Biochemist: A glutamine sits among leucines on this helical face of FliS, a bacterial flagellar protein. Our binder is a nanobody, numbered sequentially.

The target reads: MQNTATYRTNKLNTYLANEILNSSPEKLLIKVFDYAIVSSQKHDIVKTNEAIQQLINALRFDNEEMSAISTGLLRLYQFCQDQMRKRNYDVVKEILVQLRETWINVFRQVNSNGL

The starting nanobody reads: QVQLVESGGGSVQAGGSLRLSCAASGNTFRIQSMGWFRQAPGKEREGVAALIRISGNTYYADSVKGRFTVSLDNAKNTVYLQMNSLKPEDTALYYCAALEVPIASLRLPLELLDYWGQGTQVTVSA

Structural biologist: That glutamine is the target's Gln98, and the binder's CDR3 loop lies across it and the surrounding leucines. Every structure and outcome here is computed rather than measured.

Biochemist: Is Val101Arg, in CDR3, an improvement?

Structural biologist: No, it's a large predicted setback. Val101 rests against target Gly72, Leu73 and Leu76, whereas the variant has no reliable pose. A long, charged side chain probably suits that greasy patch poorly.

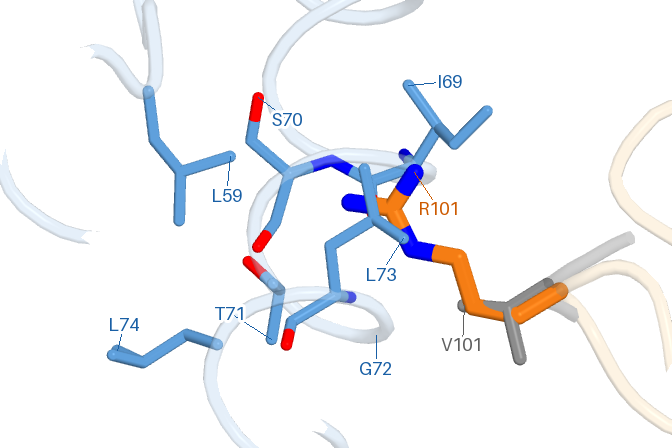
Val101Arg overlaid on the earlier pose near target Gly72 and Leu73, with the old side chain gray, the new orange and target residues blue. In every panel, a dashed line is a polar contact in that particular model; the text counts only contacts that most of the models share.

Biochemist: How does Pro102Glu + Asp114Glu rank against the incumbent, our best design so far?

Structural biologist: Below it, in the prediction. In CDR3, Pro102 contacts target Leu99 and Thr102, hydrogen-bonding to the latter through its backbone, while Asp114 forms a salt bridge with target Arg75. The variant's placement is uncertain. Replacing a rigid, nonpolar ring with a charge is a plausible culprit.

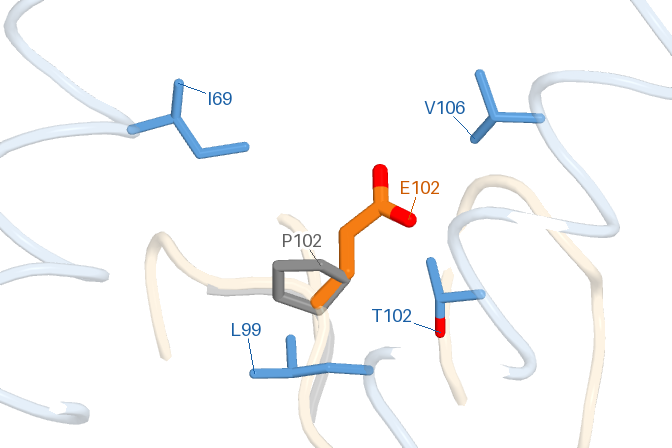
Pro102Glu overlaid on the earlier pose near target Leu99 and Thr102.

Biochemist: Would Leu112Phe + Asp114Glu mature affinity?

Structural biologist: No, predicted affinity stays flat. In CDR3, Leu112 touches target Phe79, and phenylalanine also reaches Arg75 and Leu76. But the binder's Glu114 loses the salt bridge, so gain and loss may cancel.

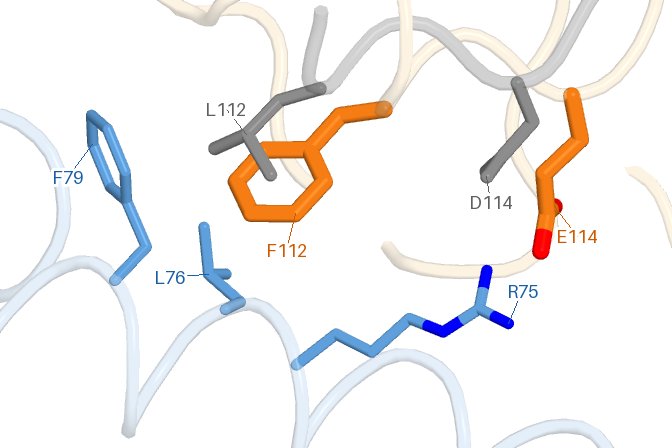
Leu112Phe + Asp114Glu beside target Arg75, Leu76 and Phe79.

Biochemist: Up, down or flat after Ser105Thr + Arg107Tyr, both in CDR3?

Structural biologist: Flat, as modelled. Neither residue at 105 holds a steady contact. Binder position 107 trades a salt bridge with target Glu94 for packing against target Gln98, and binder Ala104 loses its backbone hydrogen bond to that glutamine.

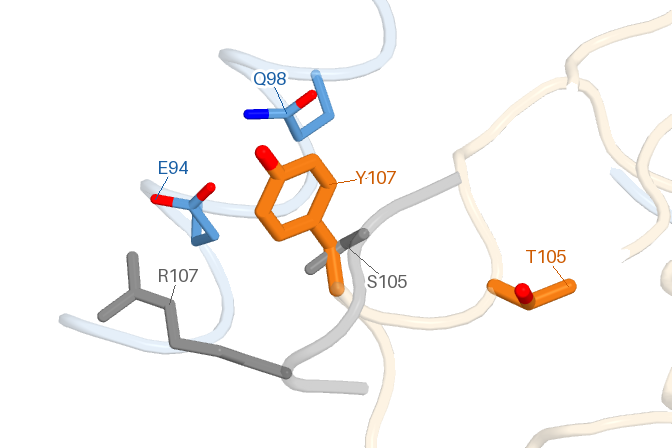
Ser105Thr + Arg107Tyr near target Glu94 and Gln98, with the old binder overlaid on the new pose.

Biochemist: What would you expect from Ile52Leu + Ala104Leu?

Structural biologist: Expect weaker binding. Ile52, in CDR2, leans on target Thr102, and Ala104 brings the binder's backbone up to target Gln98. The variant finds no dependable pose. Bulk at 104 may crowd that approach, though either mutation could be responsible.

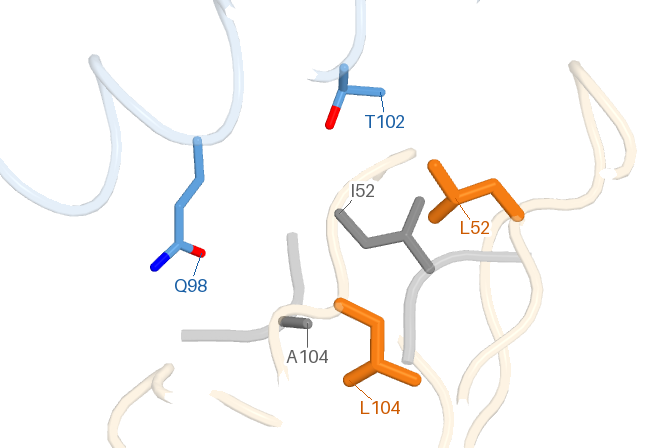
Ile52Leu + Ala104Leu near target Gln98 and Thr102.

Biochemist: Were the binder to carry Val101Leu + Arg107Thr, how would it fare?

Structural biologist: Likely worse than the incumbent, and its pose is uncertain. Leucine may be too large for valine's place against target Gly72, and threonine cannot replace the salt bridge to target Glu94. This step doesn't separate the two.

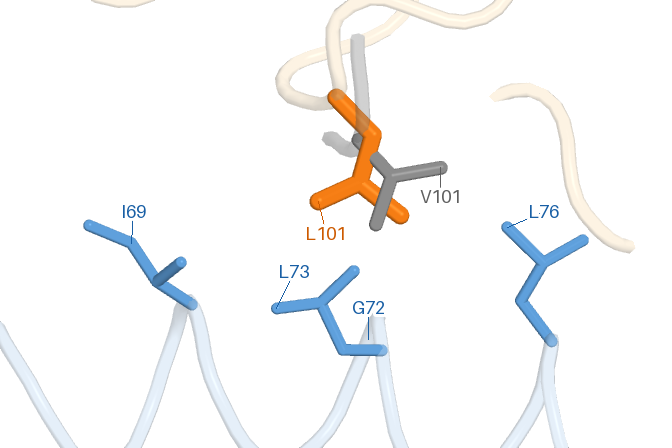
Val101Leu beside target Gly72, Leu73 and Leu76.

Biochemist: Does Phe29Tyr + Tyr59Phe improve on the incumbent?

Structural biologist: No, it's predicted to be on par. Position 29, in CDR1, grazes target Glu64 either way, and position 59, in CDR2, moves from brushing target Glu101 to brushing Gln98. Such marginal contacts probably leave a hydroxyl little to do.

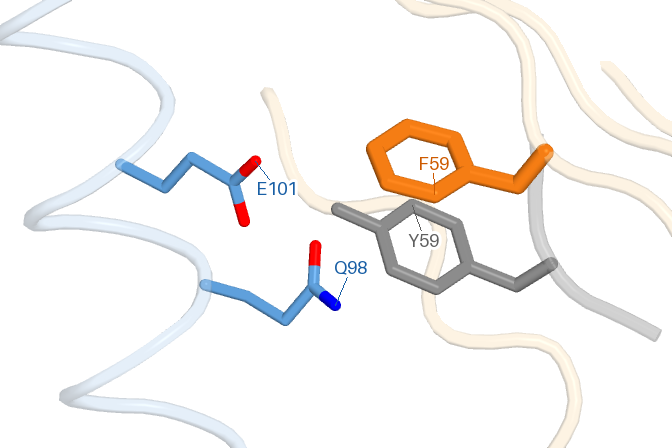
Tyr59Phe near target Gln98 and Glu101.

Biochemist: Where does Phe29Tyr + Ile103Thr rank?

Structural biologist: Far above in the prediction, and it becomes the incumbent. In CDR3, Ile103 packs against target Leu76, Gln98 and Leu99; threonine keeps Leu76 and hydrogen-bonds to Gln98. The pose shifts, bringing binder Tyr29 onto target Tyr15 and Glu65. Binder Ile52 gains target Gln98, binder Arg107 gains target Val91, and binder Asn57 hydrogen-bonds to target Glu101. Threonine's methyl and hydroxyl seem suited to this mixed surface, but its effect isn't isolated.

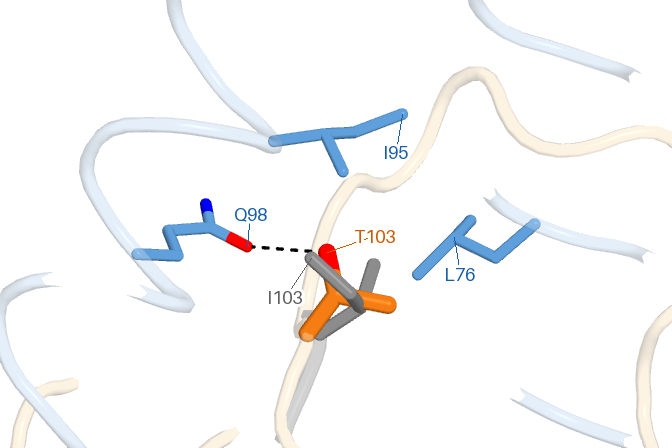
Ile103Thr among target Leu76, Ile95 and Gln98, with the old binder overlaid on the new pose.

Biochemist: Would Ile52Val + Asn57Thr, in CDR2, count as affinity maturation?

Structural biologist: No, it erodes predicted affinity. Val52 leaves target Gln98 and only skims Thr102, while Thr57 loses the hydrogen bond to target Glu101. Both may simply lack the reach. Binder Glu111 also loses a backbone hydrogen bond to target Arg75.

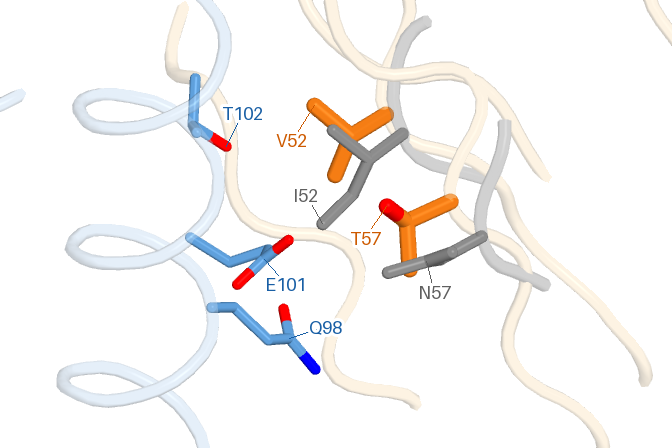
Ile52Val + Asn57Thr near target Gln98, Glu101 and Thr102.

Biochemist: Which way does binding go after Ser105Leu?

Structural biologist: Sharply down, as computed. In the incumbent's pose, Ser105 hydrogen-bonds to target Glu94 and, through its backbone, to Gln98. Leucine seems to offer nothing in exchange, making no lasting contact. Binder Ile54 also loses target Val106, although binder Gln32 gains target Leu16.

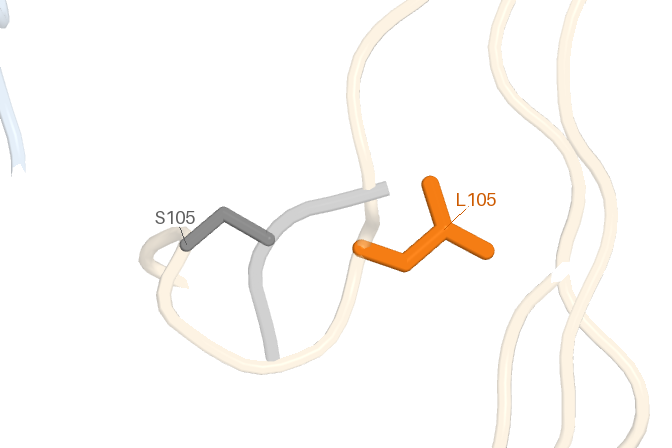
Ser105Leu, with the old binder overlaid on the new pose and no target residue close enough to draw.

Biochemist: What should we expect of Tyr29Phe + Thr103Asp?

Structural biologist: Expect much weaker binding. Asp103 still touches target Leu76 but loses the Gln98 hydrogen bond, and binder Phe29 moves from target Tyr15 and Glu65 to Ala68. The shifted pose brings new contacts for binder Gln32 and Ser55, but parts binder Asn57, Val101 and Pro102 from target Glu101, Leu73 and Leu99, respectively. A charge beside leucine is probably costly, though the reversion at 29 may contribute.

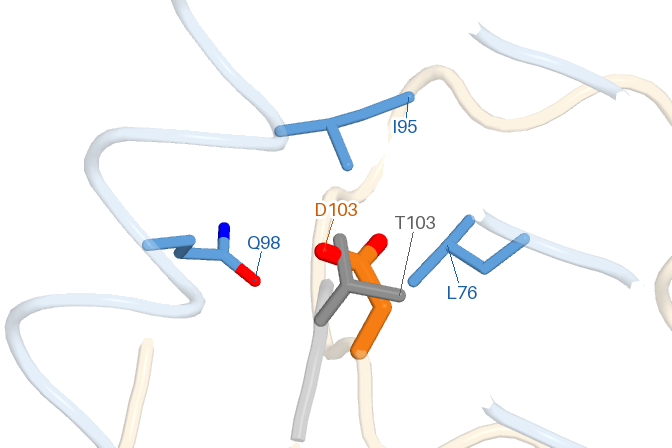
Thr103Asp among target Leu76, Ile95 and Gln98.

Biochemist: How would a binder carrying Ala104Asn fare?

Structural biologist: Likely far worse, with no trustworthy pose. Alanine's contact is that backbone hydrogen bond to target Gln98. Together with the earlier leucine variant, this suggests little room for a larger side chain.

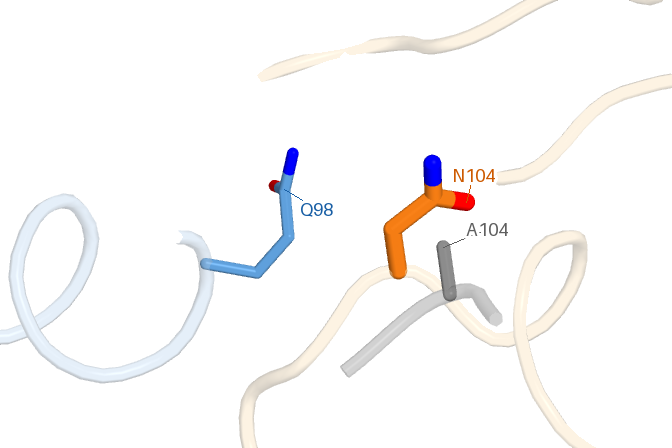
Ala104Asn beside target Gln98.

Biochemist: Is Arg30Lys + Leu112Met an improvement?

Structural biologist: Yes, a predicted improvement, and both mutations carry forward. In CDR1, position 30 gives up a faint contact with target Ala68. Met112 keeps leucine's contacts with target Arg75 and Phe79, adds Leu76, and takes over from binder Glu111 in forming a backbone hydrogen bond to Arg75. Flexible methionine may fit this surface better, though neither mutation appears alone.

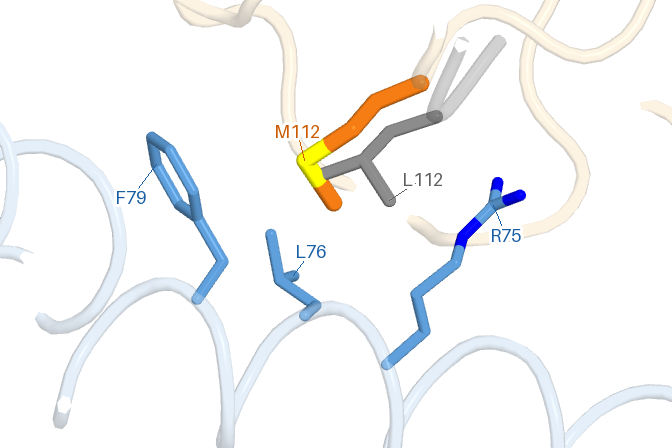
Leu112Met against target Arg75, Leu76 and Phe79.

Biochemist: How should Ser105Glu be ranked?

Structural biologist: Above the incumbent in the prediction, so it takes over. Glutamate gives up serine's hydrogen bonds but packs against target Val91 and Ile95, while binder Arg107 switches its salt bridge from target Glu94 to Asp90. Leucine loses those hydrogen bonds too, so the difference may lie in what replaces them. Perhaps glutamate's unbranched stem lies along the helix with its charge exposed.

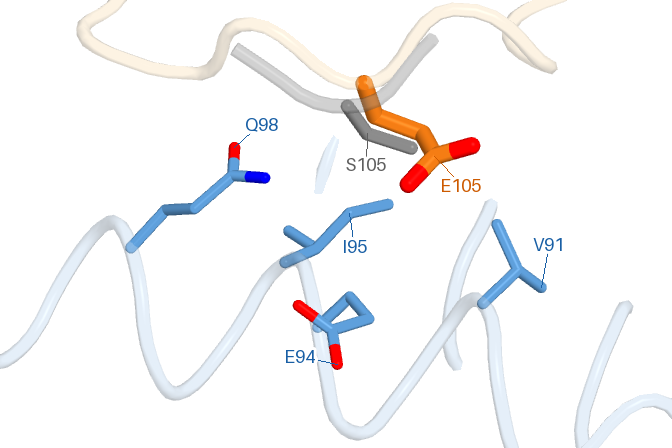
Ser105Glu near target Val91, Glu94, Ile95 and Gln98.

Biochemist: Does Ser55Pro + Tyr59Trp, in CDR2, mature affinity?

Structural biologist: No, predicted affinity drops steeply. Ser55 only brushes target Asn105, while proline packs against it and Thr102. But binder position 59 slips from target Gln98 to a glancing contact with Glu94, and binder Ile54 loses target Thr102 and Val106. Either proline's rigidity or tryptophan's bulk could displace the loop.

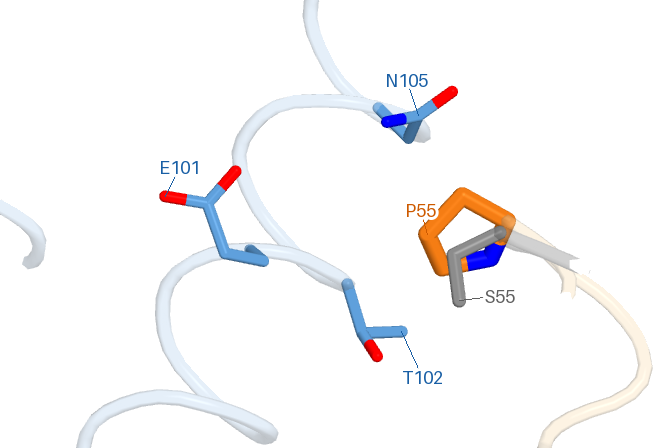
Ser55Pro near target Glu101, Thr102 and Asn105.

Biochemist: Which design comes out best overall?

Structural biologist: The one carrying Phe29Tyr + Arg30Lys + Ile103Thr + Ser105Glu + Leu112Met. It is predicted to bind far better than the start, with a confidently modelled interface.

Its sequence reads: QVQLVESGGGSVQAGGSLRLSCAASGNTYKIQSMGWFRQAPGKEREGVAALIRISGNTYYADSVKGRFTVSLDNAKNTVYLQMNSLKPEDTALYYCAALEVPTAELRLPLEMLDYWGQGTQVTVSA

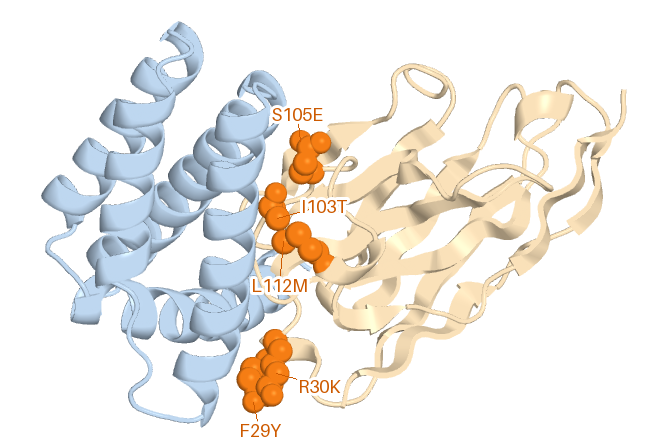
The final complex, with the target pale blue, the binder pale orange and the side chains that differ from the start as orange spheres.

Biochemist: So what does this target want from a binder?

Structural biologist: The predictions favor a CDR3 with compact, nonpolar Val101 and Pro102 against target Gly72, Leu73, Leu99 and Trp103, followed by small, polar Thr103 and tiny Ala104, both hydrogen-bonding to target Gln98. They favor Glu105 along target Val91 and Ile95, and hydrophobic Leu108, Pro109 and Met112 around target Phe79. Binder Arg107 and Asp114 pair with target Asp90 and Arg75, though variants lacking either can hold level.

Outside CDR3, they favor keeping binder Ile52 and Tyr59 against target Gln98, Ile54 against target Thr102 and Val106, Asn57 within reach of target Glu101, and Tyr29, which ends up against target Lys11. They disfavor charge at binder positions 101 to 103, bulk at 101 or 104, leucine at 105, and the paired mutations that loosen CDR2.